# Shaping a minibinder for a SpoVG family protein

A methionine sits near the end of a helix in the target, a SpoVG family protein from Nitrobacteraceae. Beside it lie a leucine and the exposed edge of a β-sheet, which the second strand of an 83-residue minibinder pairs with. All structures and changes in binding here come from computation, not measurement.

Target sequence: MKITALEIIADPKPWRTGGDTLIAKFNVEYAGLRITNCLLIRVSRGFLLAQLPRGTGRDEGKRLIEIIDPEIRKALAESAYQAFTMLGGTEQTA

Starting binder: ERWYAIARLPDSPEPVLIRFPDEREARARFRRYRRNARRNGANVYALLSAEELEGLDFDGPSWSELTLAAAARLERRFLREDQ

Structure prediction before any mutation:
Amino acid sequence: MKITALEIIADPKPWRTGGDTLIAKFNVEYAGLRITNCLLIRVSRGFLLAQLPRGTGRDEGKRLIEIIDPEIRKALAESAYQAFTMLGGTEQTA
Amino acid sequence: ERWYAIARLPDSPEPVLIRFPDEREARARFRRYRRNARRNGANVYALLSAEELEGLDFDGPSWSELTLAAAARLERRFLREDQ
Repeated sequence: MKITALEIIADPKPWRTGGDTLIAKFNVEYAGLRITNCLLIRVSRGFLLAQLPRGTGRDEGKRLIEIIDPEIRKALAESAYQAFTMLGGTEQTA
Repeated sequence: ERWYAIARLPDSPEPVLIRFPDEREARARFRRYRRNARRNGANVYALLSAEELEGLDFDGPSWSELTLAAAARLERRFLREDQ
């Protein structure tokens, strides 16, 4: 599992009061697939969530691909977060 | 128009592209990201426009090959300037 691109959100804030916070966008290569525009999210209860990109056009907002193995979902979020922190990402405004 | 930096993480043979929404954000954040990366055993050593990055891919290689070619060129220039 390899992170190939990362966009760190400069001033991450919850999208609403008590909501989850988008902290980065990333691309990943795994199992012969390249998946672009994944989201790294800090859930308000404190754990990390990685989301695959959603559909567009007719399928706007739909989850067309899911990772069903919970260990793979966890590894994806952890890999993205490691890159995020190594490159100086922060989740809070100073 | 997006801008990019090239980073190398310590346990990965392949570089990572840092994406910025525009040139202003890239220039404002580049030195801090490089400094923080070096503290964590990584390196950030190139800042490129999307046009410069695209210009390195004239044979249509994969994302990894394009990133490696750009990294190699800029790493070589970076080492000379370190003198």

Each step alters the running best. Residues belong to the binder unless marked as the target's.

## Along the sheet edge

How does binding change with proline in place of both Glu14 and Ala37, and glutamine in place of Trp63? Glu14 lies near the target's like-charged Glu29, while Ala37 grazes target Met86 and Leu87, and Trp63 grazes target Ala5.

Predicted binding is far weaker, with no reliable pose, so the starting design stays. Proline may disrupt the first helix at position 37, though the substitutions cannot be judged separately.

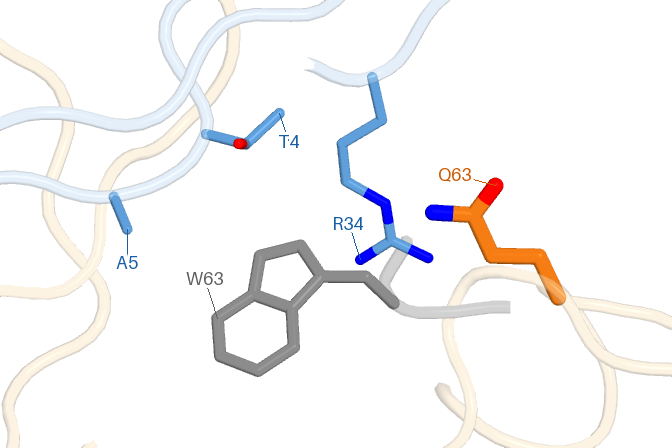
Glutamine in place of Trp63, overlaid on the earlier pose near target Thr4, Ala5 and Arg34, with the old side chain gray, the new orange and target residues blue. These views use one predicted model apiece and draw its polar contacts as dashes; the text counts only contacts that most of the models share.

Is binding worse with glycine in place of Asp11 and leucine in place of Ile18? Loop residue Asp11 has no lasting target contact; strand residue Ile18 rests on target Leu87.

No, it is predicted to be better, and this becomes the running best. Leu18 meets target Leu6 and Ile8, and Asn40 gains a hydrogen bond to the target's Thr85 backbone. Leucine's shape may suit this hydrophobic patch, although Gly11 could also contribute.

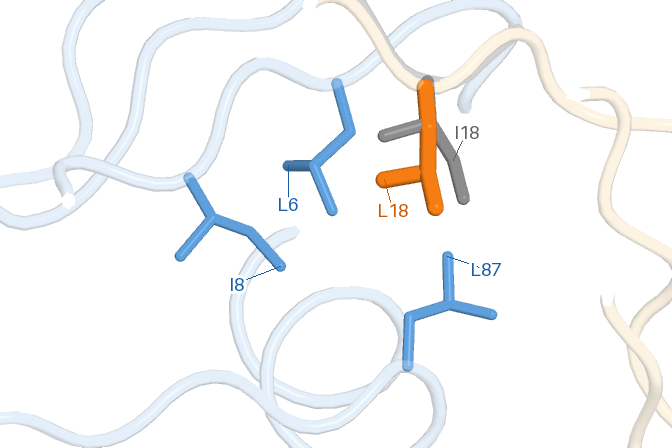
Leucine in place of Ile18, with target Leu6, Ile8 and Leu87.

Would glycine in place of both Leu18 and Pro21, with asparagine in place of Ser64, be a gain or a loss? Leu18 covers target Leu6 and Ile8; Pro21 brushes target Glu7, and Ser64 target Asn27, Arg34 and Thr36.

A large predicted loss, leaving no dependable pose. The glycines probably remove hydrophobic packing and loosen the strand.

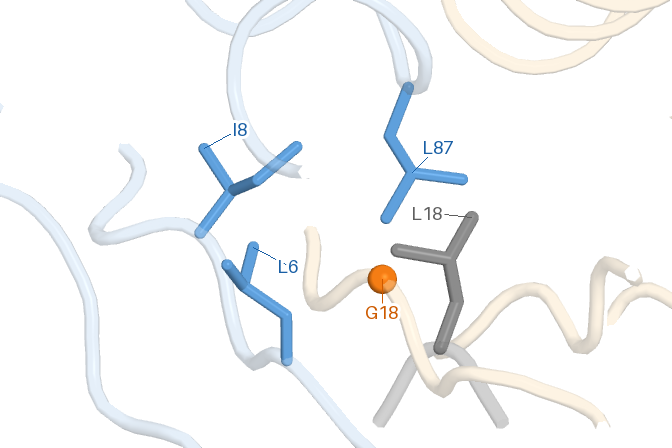
Glycine in place of Leu18, with target Leu6, Ile8 and Leu87.

## Where the first helix meets the target

Is stronger binding predicted with histidine in place of Asn36, isoleucine in place of Ala37 and tryptophan in place of Ala42? The originals touch the target's Gly88, Leu87 and, faintly, Met86, respectively.

No, it appears far weaker, and the pose is uncertain. Larger side chains may crowd the end of the target's helix.

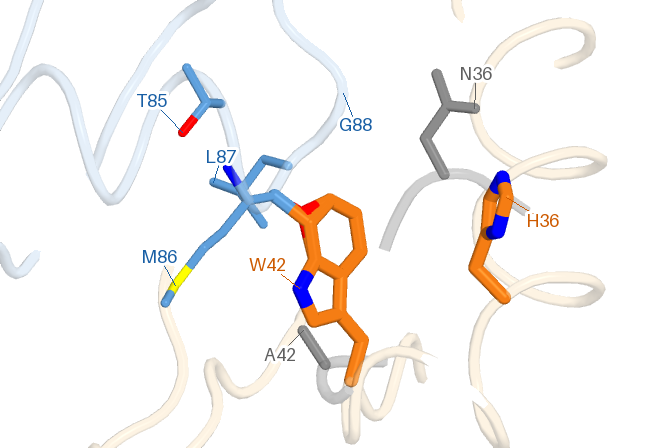
Tryptophan in place of Ala42 and histidine in place of Asn36, with target Thr85, Met86, Leu87 and Gly88.

How does the binder fare with only alanine in place of Asn36, which lies against target Gly88?

It is predicted to bind more tightly and becomes the running best. Ala36 only skims target Met86, Leu87 and Gly88, so added contact is no explanation. Alanine may instead stabilize the helix or relieve crowding.

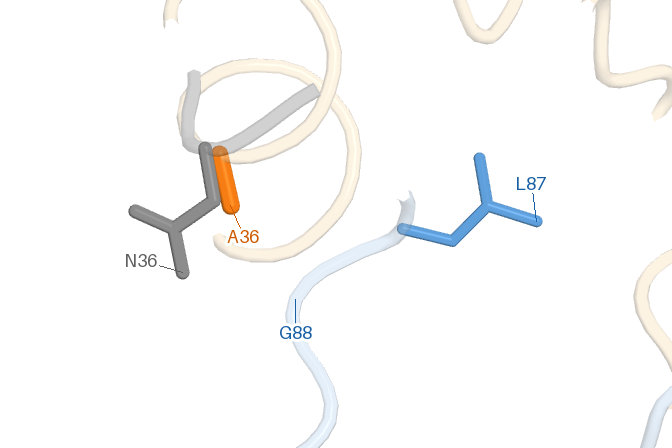
Alanine in place of Asn36, with target Leu87 and Gly88.

Is binding worse with phenylalanine in place of Arg29 and lysine in place of Asn40? Arg29 leans on target Ala10; Asn40 rests on target Met86 and hydrogen-bonds to the backbone there and at target Thr85.

Yes, far worse in the prediction, with no trustworthy pose. Asparagine's short amide suits the free carbonyls at a helix end, a fit lysine may not reproduce.

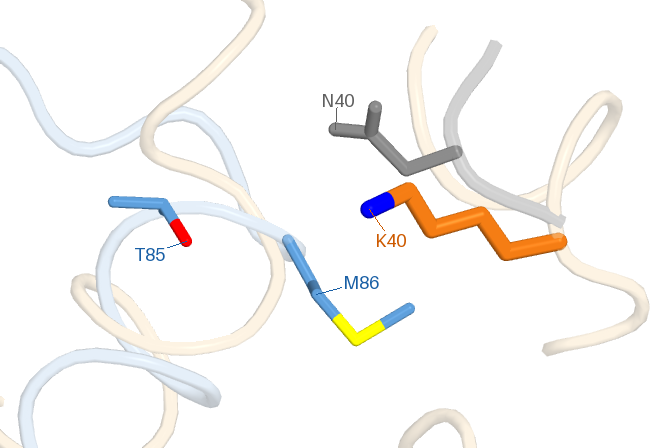
Lysine in place of Asn40, overlaid on the earlier pose by target Thr85 and Met86.

Would phenylalanine in place of Ala7, asparagine in place of Arg19 and valine in place of Ala37 help or hurt? First-strand Ala7 contacts target Leu87, which Ala37 skims along with target Met86. Arg19 pairs backbones with target Leu6 and forms a salt bridge with target Glu7.

They hurt predicted binding greatly, and no clear pose emerges. Losing the positive charge and adding bulk around target Leu87 are both plausible causes.

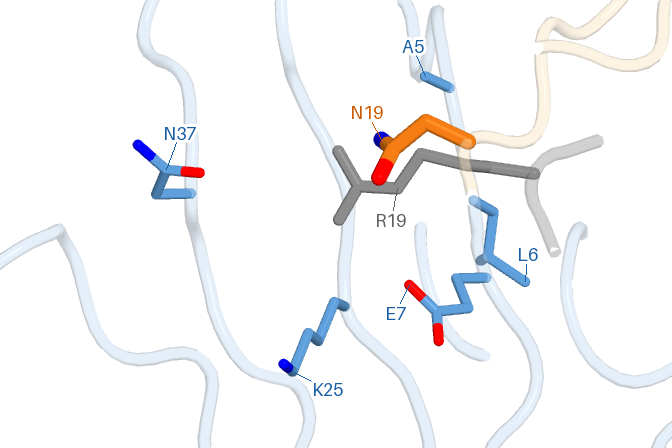
Asparagine in place of Arg19, with target Ala5, Leu6, Glu7, Lys25 and Asn37.

Is tighter binding expected with phenylalanine in place of Tyr33 and glutamine in place of Asn40? Tyr33 spans target Ile8 and Gly88, while Asn40 bonds to the target's backbone at Thr85 and Met86.

No, it appears far weaker. Phe33 keeps target Ile8 but loses target Gly88. Gln40 still touches target Met86 but makes no backbone hydrogen bonds, although Ala37 settles onto target Leu87. Both the tyrosine hydroxyl and the amide's exact reach may matter.

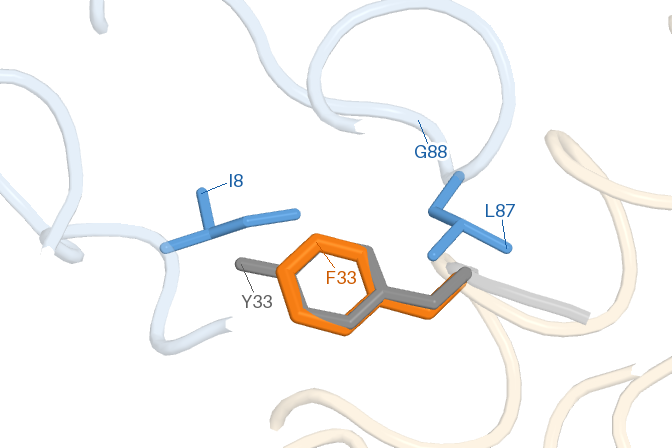
Phenylalanine in place of Tyr33, with target Ile8, Leu87 and Gly88.

What happens with leucine in place of Pro10, valine in place of Tyr33 and proline in place of Asn40? Pro10 and Asn40 flank target Met86, Asn40 also bonding to the target's backbone, and Tyr33 reaches target Ile8 and Gly88.

Modelled binding is far weaker, without a settled pose. Proline cannot donate hydrogen bonds, and valine probably falls short of the ring's reach.

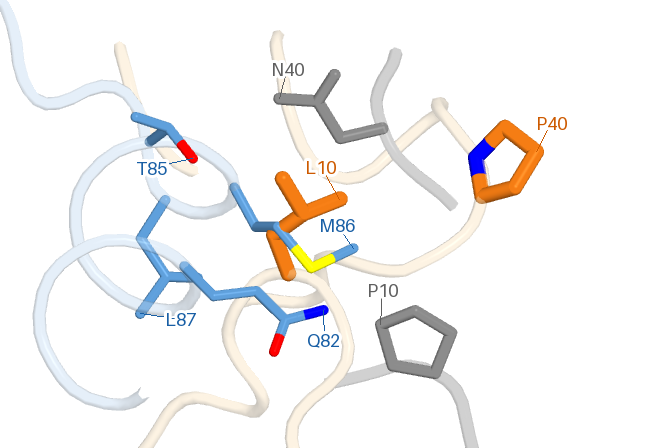
Proline in place of Asn40 and leucine in place of Pro10, overlaid on the earlier pose by target Gln82, Thr85, Met86 and Leu87.

Is binding worse with tyrosine in place of Arg29, which touches target Ala10, and tryptophan in place of Tyr33, which touches target Ile8 and Gly88?

Yes, it is predicted to be far worse. Tyr29 bonds to the target's Leu87 backbone, and Trp63 and Ser64 reach target Asn27 and Thr36. However, Trp33 keeps only target Gly88, and Leu17 leaves target Ala5. The new rings may shift the binder out of its fit.

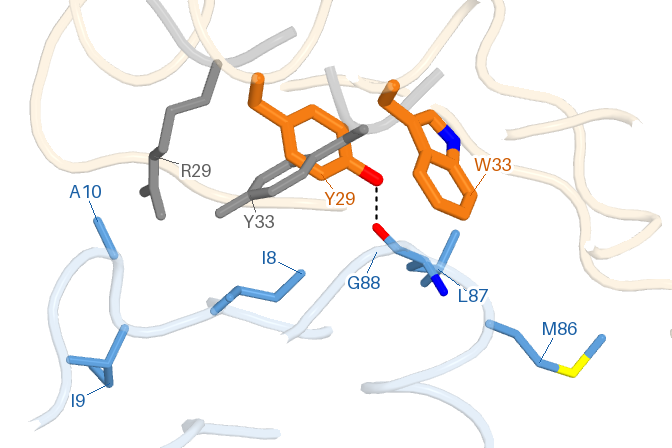
Tryptophan in place of Tyr33 and tyrosine in place of Arg29, with target Ile8, Ala10, Leu87 and Gly88.

## The strands, nearby loops and third helix

Would isoleucine in place of Val16, glutamate in place of Ala71 and leucine in place of Glu75 be a gain or a loss? Val16 sits on target Ala5; the others, in the third helix, have no persistent target contact.

A predicted gain, and the new running best. Ile16 adds target Ile3, while Glu71 and Leu75 still make no lasting contact. Arg29 bonds to the target's Ala10 backbone, Ala37 meets target Leu87, and Arg77 forms a salt bridge with target Glu29. Isoleucine's extra carbon may fill space, but no substitution is tested alone.

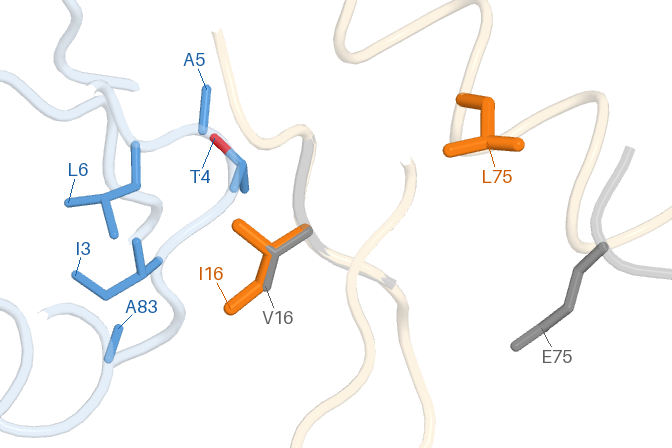
Isoleucine in place of Val16 and leucine in place of Glu75, with target Ile3, Thr4, Ala5, Leu6 and Ala83.

Is stronger binding predicted with glycine in place of Ala7, which touches target Leu87, and aspartate in place of Glu65, which has no steady target partner?

No, it appears comparable, so the running best stands. Gly7 hardly reaches target Leu87, but Ile16 and Val44 now do, perhaps compensating. Asp65 finds no partner, and Asp82 loses its hydrogen bond to target Asn27.

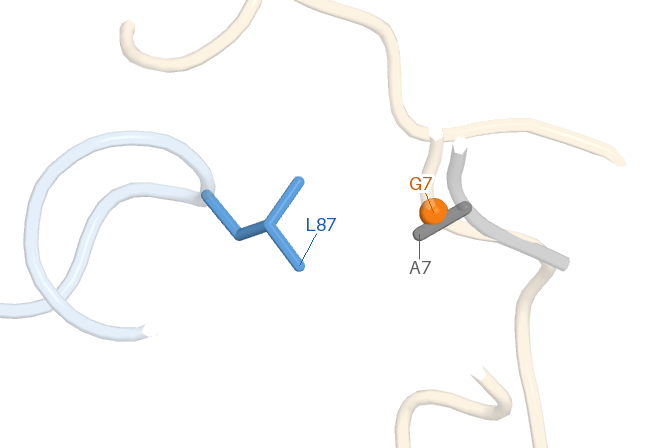
Glycine in place of Ala7, with target Leu87.

How does binding respond to lysine in place of Leu9 and methionine in place of Arg29? Leu9 nestles against target Ala83, Met86 and Leu87; Arg29 touches target Ala10 and bonds to its backbone.

It is predicted to weaken sharply, with no credible pose. A charge in that hydrophobic patch is probably costly, and methionine cannot supply arginine's hydrogen bond.

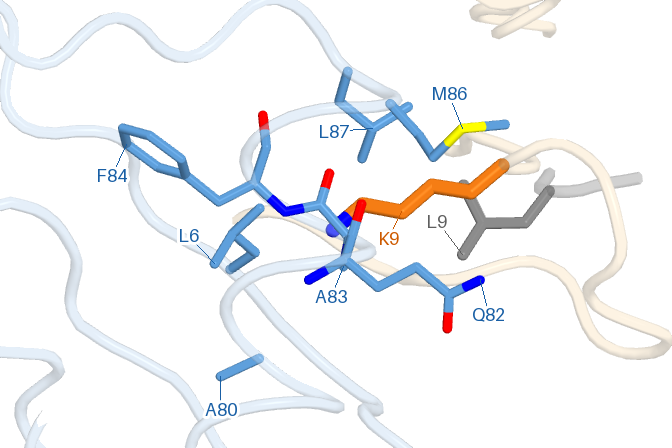
Lysine in place of Leu9, overlaid on the earlier pose by target Leu6, Ala83, Met86 and Leu87.

Is binding worse with glycine in place of Ala7 and aspartate in place of Glu14? These rest on target Leu87 and Lys2, respectively.

No, the predictions are comparable, and neither substitution is kept. Asp14 adds a salt bridge with target Lys2, and Phe78 meets target Glu29. Ile16 and Val44 again cover target Leu87, possibly offsetting the lost methyl group.

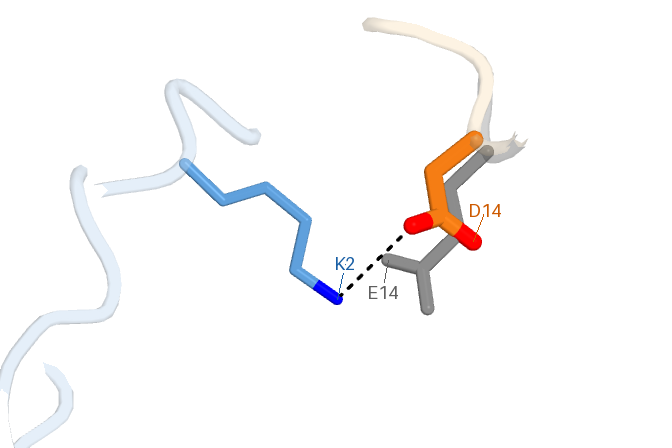
Aspartate in place of Glu14, with target Lys2.

Would alanine in place of Leu17 and phenylalanine in place of both Tyr33 and Arg77 be a gain or a loss? Leu17 pairs backbones with target Thr4 and Leu6 and covers target Ala5. Tyr33 touches target Ile8 and Gly88; Arg77 pairs with target Glu29 near the like-charged target Arg34.

A large predicted loss, with the pose in doubt. Packing, a hydroxyl and a salt bridge are removed together, and any could be responsible.

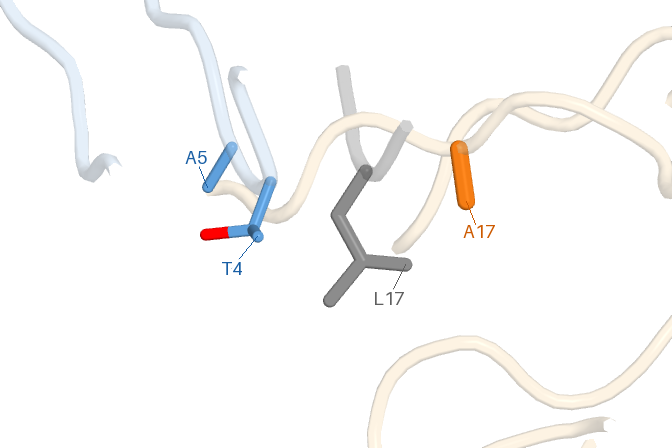
Alanine in place of Leu17, overlaid on the earlier pose by target Thr4 and Ala5.

Is stronger binding expected from just aspartate in place of Glu14, which lies against target Lys2?

No, it appears comparable and is not kept. The salt bridge with target Lys2 forms again, but an ion pair on a loop may gain little against competing water.

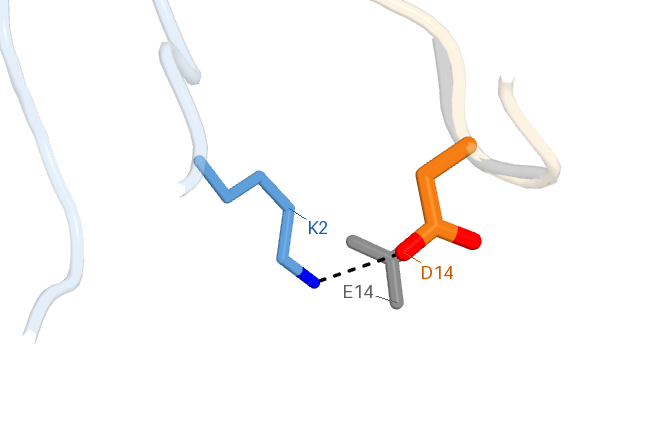
Aspartate in place of Glu14, with target Lys2.

How does the binder fare with threonine in place of both Leu17 and Asp82, and histidine in place of Pro21? Leu17 pairs with the target strand and covers its Ala5, Asp82 hydrogen-bonds to target Asn27, and Pro21 brushes target Glu7.

It is predicted to bind more weakly and is set aside. Thr17 preserves leucine's contacts, but His21 and Thr82 hold none. Ile16 and Leu18 gain target Leu87, while Leu18 leaves target Ile8 and Arg77 loses its salt bridge. These losses may outweigh the new packing.

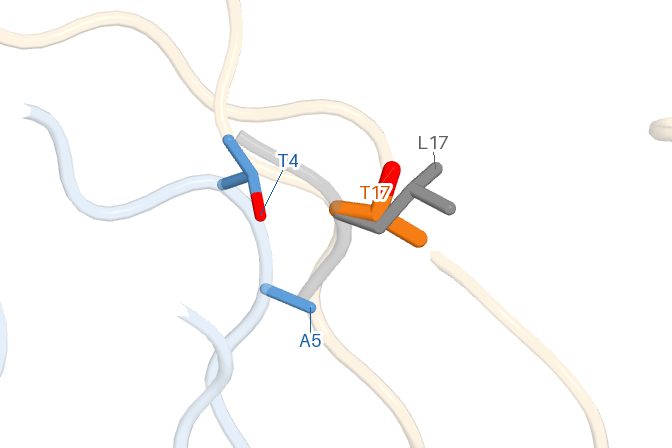
Threonine in place of Leu17, with target Thr4 and Ala5.

## What the target wants

The best design carries Gly11, Ile16, Leu18, Ala36, Glu71 and Leu75. It is predicted to bind far better than the start, with a confidently modelled interface.

Final binder: ERWYAIARLPGSPEPILLRFPDEREARARFRRYRRAARRNGANVYALLSAEELEGLDFDGPSWSELTLAAEARLLRRFLREDQ

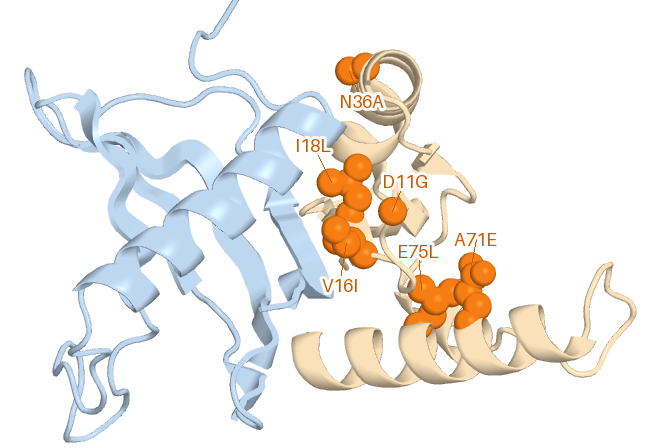
The final complex, with the target pale blue, the binder pale orange and side chains that differ from the start as orange spheres.

The predictions favor a strand whose backbone pairs with target Thr4 and Leu6 through positions 17 and 19, with hydrophobic Ile16, Leu17 and Leu18 covering target Ile3, Ala5, Leu6 and Ile8. Around target Met86 and Leu87, they favor nonpolar Leu9 and Pro10, small residues at 7, 36 and 37, and Asn40 bonding to the helix end. Tyr33 spans target Ile8 and Gly88, Arg29 bonds to the target's Ala10 backbone, and Arg19 and Arg77 complement target Glu7 and Glu29.

Most of these preferences are inferred from combined substitutions; only Ala36 improves the prediction on its own. The predictions argue against bulk or charge beside target Leu87, proline in the first helix, glycine at 18, and replacing Arg29, Tyr33 or Asn40, even with close relatives at the last two.